User: The target is ribonuclease H from Bacillota.

Target sequence: MRGVSIYCDGGVRGNGKENNLGAWAYTVEIDRDLYSNSKVVINTTNNIMEMTACIEALKSLDDYDLQVTIQTDSSYLLQGATNWIINWKKNDWMRGVNKDQPVLNKELWQELDELCSKFAKVEWVKIKGHSGNHGNELVDAMVNKVMDEYLEKEGGLNVN

Starting binder: MIDFDDENDAKQFLFTVAQSMDNSVDRFLNEAKKANGGKKPSEITKAAMALQKALDKLIKELEQ

Predicted structure:
């Protein structure tokens, strides 16, 4: 069974604030090919960007007879995908005392779960942010670069 | 040792802990309902229900 290695990362400047700037990035290595992608998103959260990076990386694959290894420094993504999702699925994606509130980011979690179910095997690896891991450093740099480029373009247009 | 760079880092940590606690408390309450048979809840079950209510509010406030 062939392996594919994914690094994913996301971030936001002004997290929790209106009209903030976020971005997601991933790298995919399969066989000897390496490719990557990134995108700026307006008015989002760190957790949404972390999940979106992973979802987009998985969507980029068109061969499901793969062992997928996903490296992330996000405790939210890791804990949700490997732990919380078990009880969420049992509860039909509802939470709270009266089971009357949908799980936060429910639709993204459902999409991630469906995507993961397509592959022969999915493994999750927790990496420490800023630990010298080259794959994580690359995606972190990509997230910052795409946001910097966006702001420079906006700053040049809006500077008076 | 965990150091928070700013309030957002602290809120993210608290959010993750609260989600994990909510998951554990919910699993406990589900087991208690199966065993209860329609009887009045124990003092531990009442405390767990109160905790779940507090966690529900906290998670909503921390939205990420």
């Amino acid at each position: 069974m062939r392996g594919v290695s994914i690094y994913c990362d996301g971030g936001v400047r002004g997290n929790g604030k209106e009209n903030n700037l976020g971005a997601w990035a991933y790298t995919v290595e399969i066989d000897r090919d390496l490719y990557s992608n990134s995108k700026v998103v307006i008015n989002t959260t760190n957790n949404i960007m972390e999940m979106t990076a992973c979802i987009e990386a998985l969507k980029s694959l068109d061969d499901y007879d793969l062992q997928v290894t996903i490296q992330t420094d996000s405790s939210y993504l890791l804990q949700g995908a490997t732990n919380w999702i078990i009880n969420w699925k049992k509860n039909d994606w509802m939470r709270g005392v009266n089971k009357d509130q949908p799980v936060l980011n429910k639709e993204l979690w459902q999409e991630l779960d469906e995507l993961c179910s397509k592959f022969a095997k999915v493994e999750w690896v927790k990496i420490k942010g800023h630990s010298g891991n080259h794959g994580n450093e690359l995606v972190d740099a990509m997230v910052n670069k795409v946001m910097d480029e966006y702001l420079e373009k906006e700053g040049g247009l809006n500077v008076n | 040792m965990i150091d928070f760079d700013d309030e957002n880092d602290a809120k993210q940590f608290l959010f993750t802990v609260a989600q994990s606690m909510d998951n554990s408390v919910d699993r406990f309450l589900n087991e208690a309902k199966k065993a209860n048979g329609g009887k009045k809840p124990s003092e531990i079950t009442k405390a767990a229900m109160a905790l779940q209510k507090a966690l529900d509010k906290l998670i909503k406030e921390l939205e990420q």

All structures and binding effects here are predictions, not measurements, and may be mistaken.

The binder's D26 hydrogen-bonds to the target's N87 and N91 and forms a salt bridge with K99. How does D26->Y stack up against the starting design?

Expert: Far behind in predicted binding, with no reliable placement on the target. A bulky, neutral ring probably cannot replace aspartate among these polar partners. The starting design remains the incumbent.

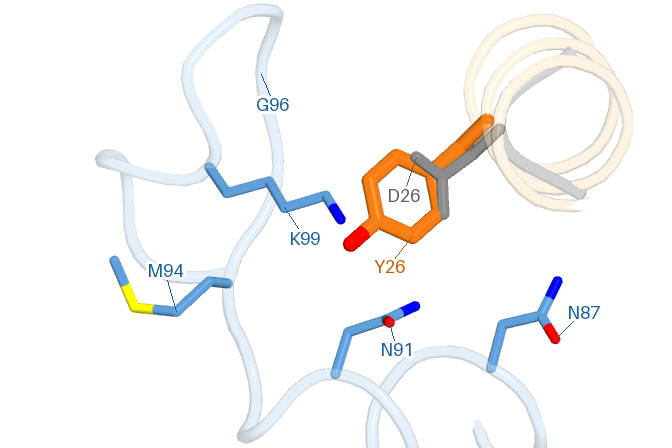
D26->Y beside the target's N87, N91 and K99, with the old side chain gray, the new one orange and target residues blue. Here and below, any dashes link polar atoms that lie close in one sampled model; only those that persist from model to model count as bonds in the text.

User: The binder's S20 and Q64 hydrogen-bond to the target's W84 and N15 respectively, while D22 pairs with its R95. How would you describe the impact of S20->Q, D22->Q and Q64->F?

Expert: Negligible, the predictions suggest, so the incumbent stays. The binder shifts: Q20 keeps the W84 bond, Q22 rests against R95, and F64 meets the target's N15 and N46, its backbone bonding to T45 and N47. These contacts may offset the loss of the D22 salt bridge and D26's polar links.

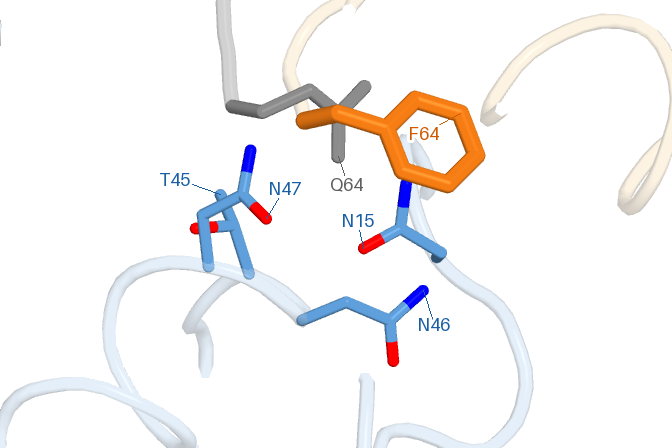
Q64->F with the target's N15, T45, N46 and N47.

User: What's the effect of D22->E alone, at that salt bridge to the target's R95?

Expert: Positive, as predicted, making this variant the incumbent. The bridge survives, and glutamate's extra reach may suit it better. Elsewhere, the binder's D56 gains contact with the target's V97, while contacts with N87 and N91 thin out.

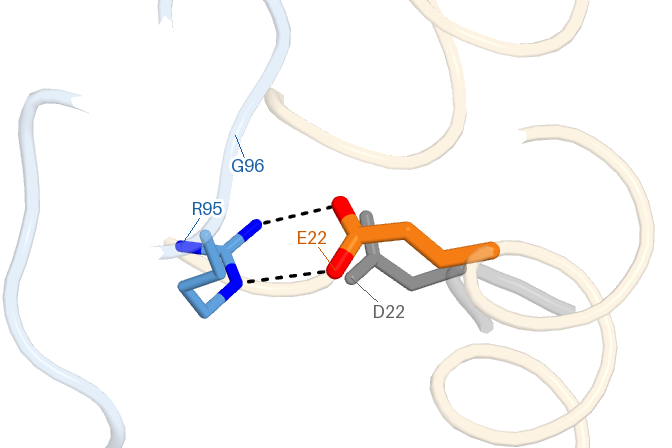
D22->E with the target's R95 and G96.

User: The binder's T16 lies against the target's W84. How does T16->G compare with the incumbent?

Expert: Its predicted binding is far weaker. G16 only grazes the target's Q79 and W84. Glycine probably leaves a gap beside the tryptophan and may loosen the binder's first helix.

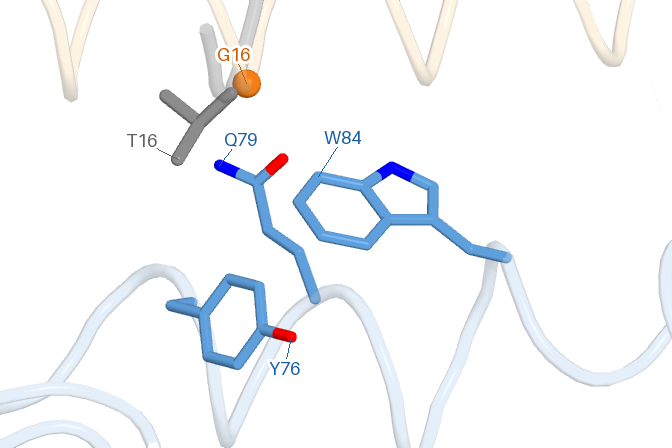
T16->G with the target's Y76, Q79 and W84.

User: The binder's Q12 and S20 hydrogen-bond to the target's N47 and W84 respectively, and R27 skims N83 and N87. What impact do Q12->P, S20->E and R27->G have?

Expert: Strongly negative, most likely: no dependable complex is predicted. Proline and glycine both tend to destabilize helices, and glutamate puts charge beside W84, but no mutation can be blamed individually.

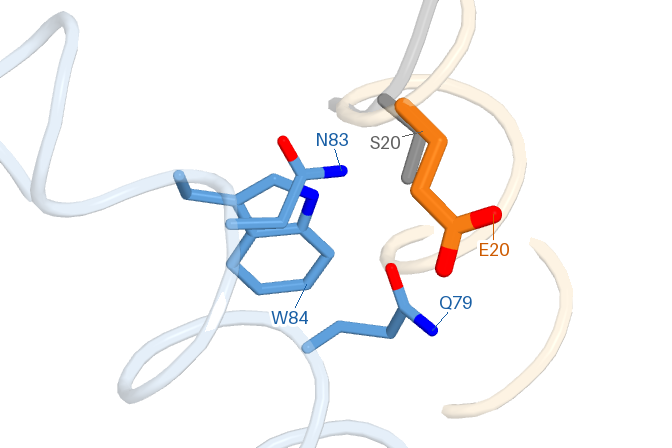
S20->E near the target's Q79, N83 and W84, with the variant laid onto the earlier design's pose.

User: The binder's S20 bonds to the target's W84, while E22 and I59 both meet its R95. What's the effect of S20->F, E22->Y and I59->Y?

Expert: Negative, heavily so in the predictions, which find no convincing arrangement. The rings may crowd the interface, and tyrosine cannot keep E22's salt bridge.

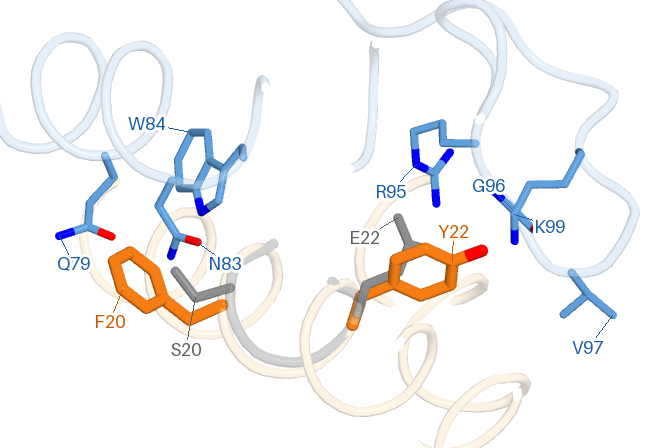
S20->F and E22->Y near the target's W84 and R95, with the variant overlaid on the earlier design's pose.

User: The binder's T16 touches the target's W84, Q19 touches W84 and W88, and K60 touches Q101. How does the variant with T16->V, Q19->M and K60->N stack up?

Expert: Ahead in predicted binding, so it becomes the incumbent. V16 now reaches the target's S75 and Y76 as well as W84, M19 lies against W84 and W88, and N60 hydrogen-bonds to R95. Nonpolar side chains plausibly suit this aromatic patch, though the credit belongs to the whole set.

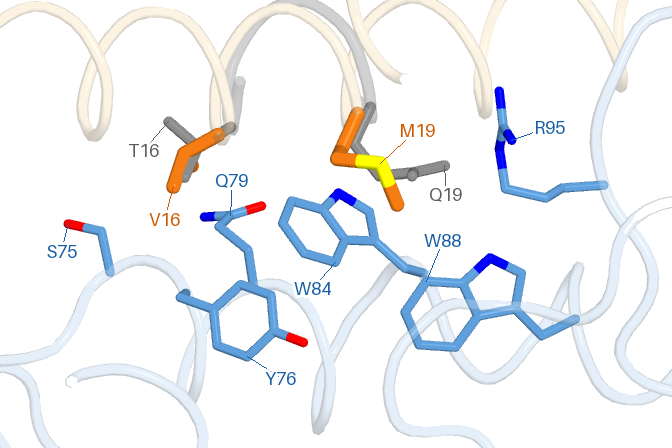
T16->V and Q19->M with the target's S75, Y76, W84 and W88.

User: The binder's R27 contacts the target's N87, and Q52 contacts V97. D56 pairs with the target's R95, touches G96 and V97, and hydrogen-bonds to Q101 and the V97 backbone. How would you describe the impact of R27->I, Q52->L and D56->T?

Expert: Positive, by prediction, and all three carry forward. I27 retains N87, L52 covers G96 and V97, and T56 keeps only G96. The binder's F15, S20 and E22 gain packing contacts, while I59 eases away from R95. Better nonpolar fit may outweigh the lost polar bonds.

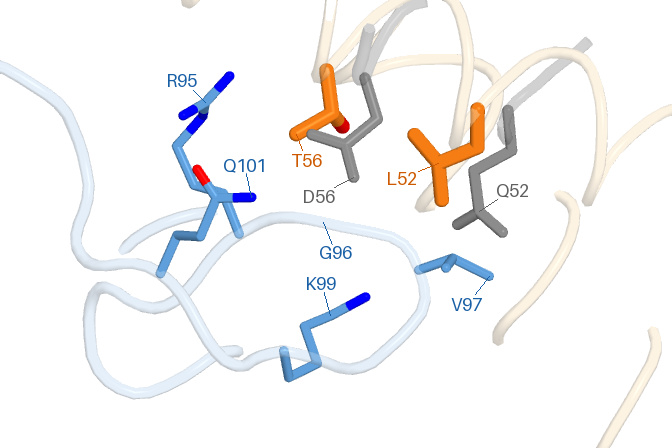
D56->T and Q52->L with the target's R95, G96, V97 and Q101.

User: The binder's N8 brushes the target's N15, I59 brushes R95 and L104, and F13 has no lasting partner. What's the effect of N8->E, F13->Y and I59->V?

Expert: Neutral, as modelled, so the incumbent holds. E8 gains a hydrogen bond to N15, Y13 stays unengaged and V59 remains marginal. These positions seem too peripheral to matter much.

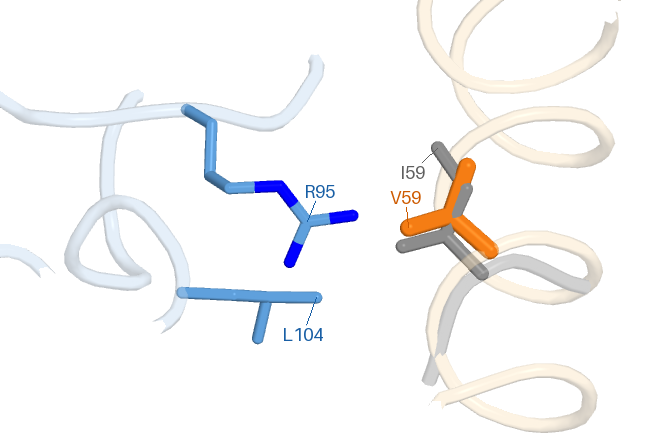
I59->V with the target's R95 and L104.

User: The binder's N23 sits against the target's W84, L52 against G96 and V97, and Q64 against T45. Where do N23->R, L52->K and Q64->E leave this variant relative to the incumbent?

Expert: Far behind, with no trustworthy binding geometry predicted. Arginine may crowd W84, and lysine brings charge to a nonpolar contact near the target's positive R95 and K99. The individual effects cannot be separated.

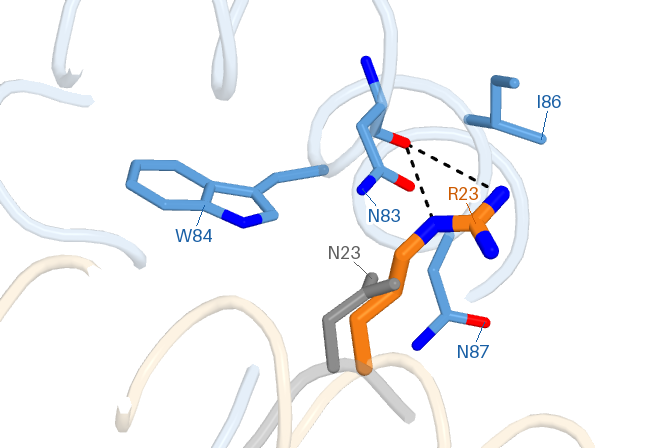
N23->R with the target's N83, W84, I86 and N87.

User: The binder's D26 bonds to the target's N87, N91 and K99, I59 skims R95 and L104, and Q64 touches T45. What impact do D26->S, I59->L and Q64->K have?

Expert: Negative, according to the predictions. S26 hardly reaches aspartate's partners, L59 only grazes R95, and K64 loses its hold on the target. Serine's shortness and lack of charge are plausible causes, though the other mutations may contribute.

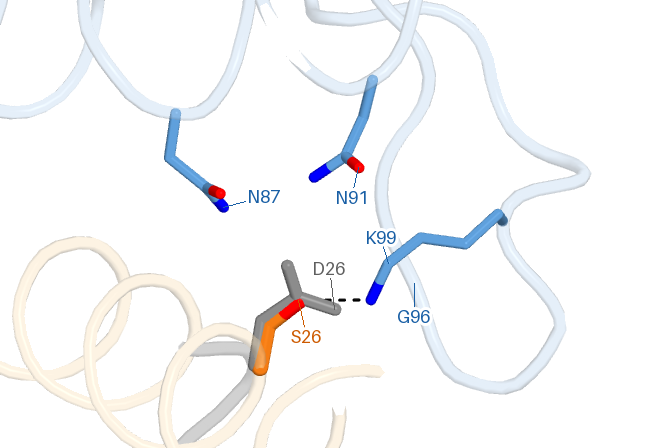
D26->S with the target's N87, N91 and K99.

User: The binder's M21 makes no consistent contact with the target. What's the effect of M21->A?

Expert: Neutral, computationally. A21 is equally uninvolved, so there is apparently little to lose, and the incumbent stays.

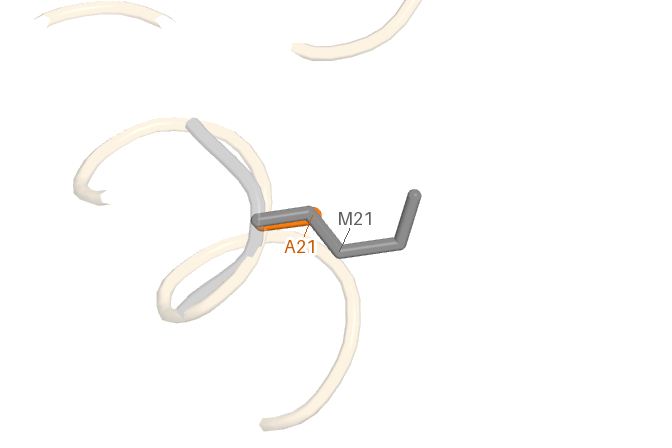
M21->A, with no target residue near enough to draw.

User: The binder's F15 rests on the target's Y76 and L104, K33 brushes V97, and K34 is unengaged. How does the variant with F15->L, K33->E and K34->E stack up?

Expert: Roughly level in predicted binding, leaving the incumbent in place. L15 keeps only Y76, which the binder's M19 now also touches, perhaps compensating. Neither glutamate engages the target, which may be why the charge reversals pass unnoticed.

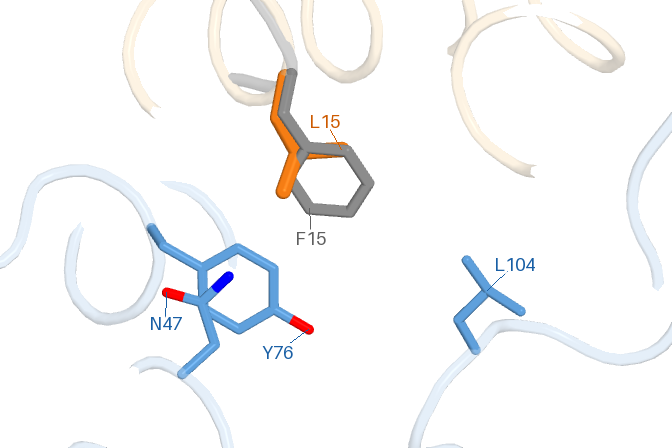
F15->L with the target's N47, Y76 and L104.

User: The binder's S24 has no regular target partner. How would you describe the impact of S24->A?

Expert: Negligible, the predictions say. Alanine suits helices but finds no partner here either, and it is not carried forward.

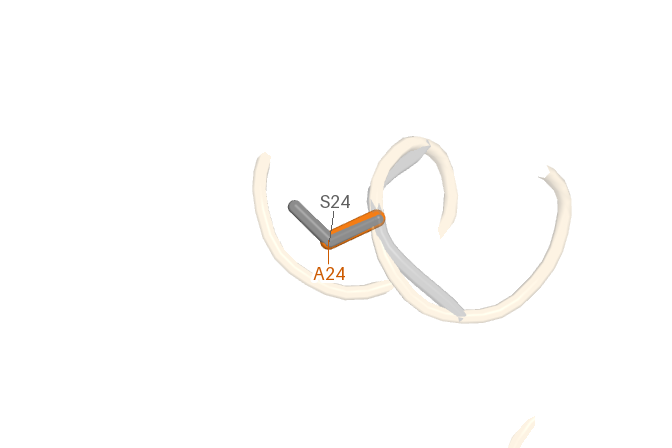
S24->A, with no target residue within drawing range.

User: The binder's V16 contacts the target's S75, Y76 and W84, M19 contacts W84 and W88, and K53 grazes V97. What's the effect of V16->I, M19->V and K53->I?

Expert: Neutral in the predictions, so the incumbent stands. I16 keeps valine's partners, V19 holds W84 but loses W88, and I53 settles against V97. That gain and loss may cancel.

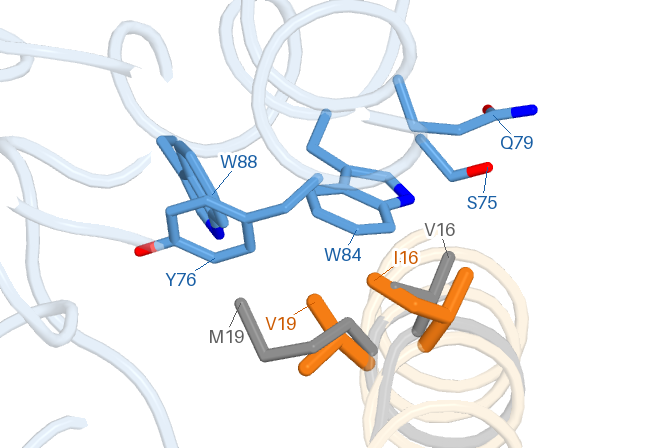
V16->I and M19->V with the target's S75, Y76, W84 and W88.

User: How does D26->L alone compare with the incumbent, where aspartate bonds to the target's N87, N91 and K99?

Expert: It falls behind in predicted binding. L26 only skims the target's N87, G96 and K99. Leucine resembles aspartate in shape but offers neither charge nor side-chain hydrogen bonds, which suggests that tyrosine and serine also suffer from lacking the carboxylate.

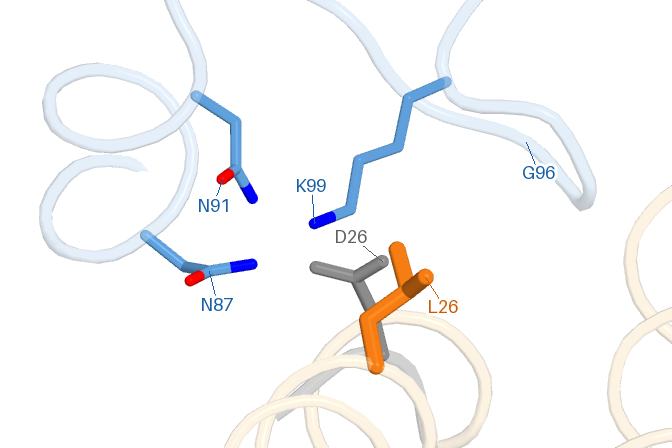
D26->L with the target's N87, N91, G96 and K99.

User: The binder's N8 brushes the target's N15, F15 touches Y76 and L104, and S20 both bonds to and lies against W84. What impact do N8->D, F15->L and S20->T have?

Expert: Hardly any is predicted, so none is kept. D8 stays marginal, L15 and M19 share Y76, and T20 preserves the hydrogen bond to W84, probably because it retains a hydroxyl.

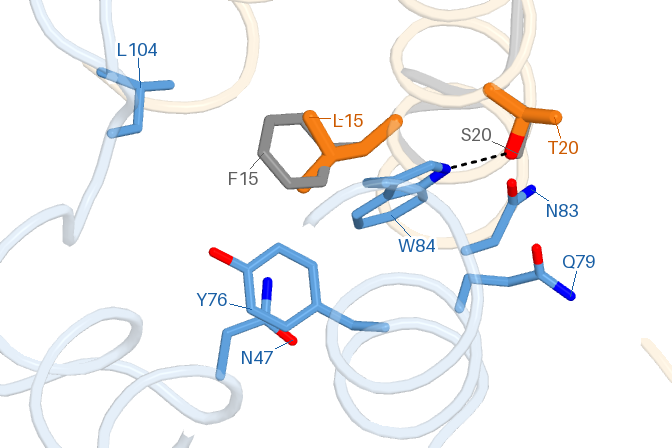
F15->L and S20->T with the target's Y76, W84 and L104.

User: What's the effect of F15->N alone, at that contact with the target's Y76 and L104?

Expert: Neutral, as predicted, and the incumbent remains. The binder's N15 only grazes the target's N47 and Y76, while M19 again picks up Y76. As with leucine, that may make up for the missing ring.

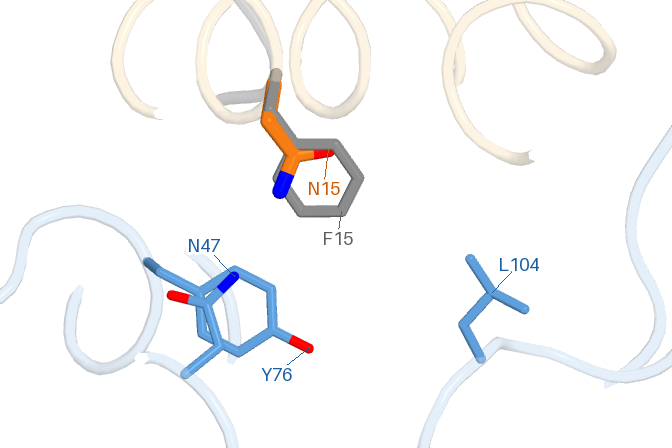
F15->N with the target's N47, Y76 and L104.

User: Which design comes out best overall?

Expert: The one carrying T16->V, Q19->M, D22->E, R27->I, Q52->L, D56->T and K60->N. Its predicted binding is far better than the starting design's, with a confidently modelled interface.

Final binder: MIDFDDENDAKQFLFVVAMSMENSVDIFLNEAKKANGGKKPSEITKAAMALLKALTKLINELEQ

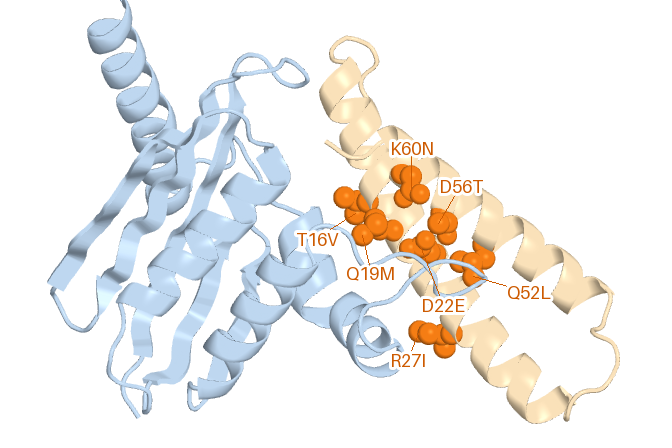
The whole final complex, with the target pale blue, the binder pale orange and side chains that differ from the start as orange spheres.

User: What does this target want from a binder?

Expert: The predictions favor a first helix that covers the target's Y76, W84 and W88. That means valine or isoleucine at binder position 16, a nonpolar side chain such as methionine at 19, and a hydrogen-bonding one such as serine or threonine at 20. They also favor acids facing the target's positive charges: glutamate at 22 for R95, and aspartate at 26 for K99, N87 and N91.

On the second helix, they favor L52 and T56 against the target's G96 and V97, and N60 bonding to R95 and Q101, though these mutations appear only in combinations. Binder positions 8, 13, 15, 21, 24, 33 and 34 tolerate the changes tried.

The predictions argue against glycine at 16 and against replacing D26. Less certainly, since the mutations come in groups, they disfavor helix breakers at 12 and 27, large rings at 20 and 22, and positive charge at 23 and 52.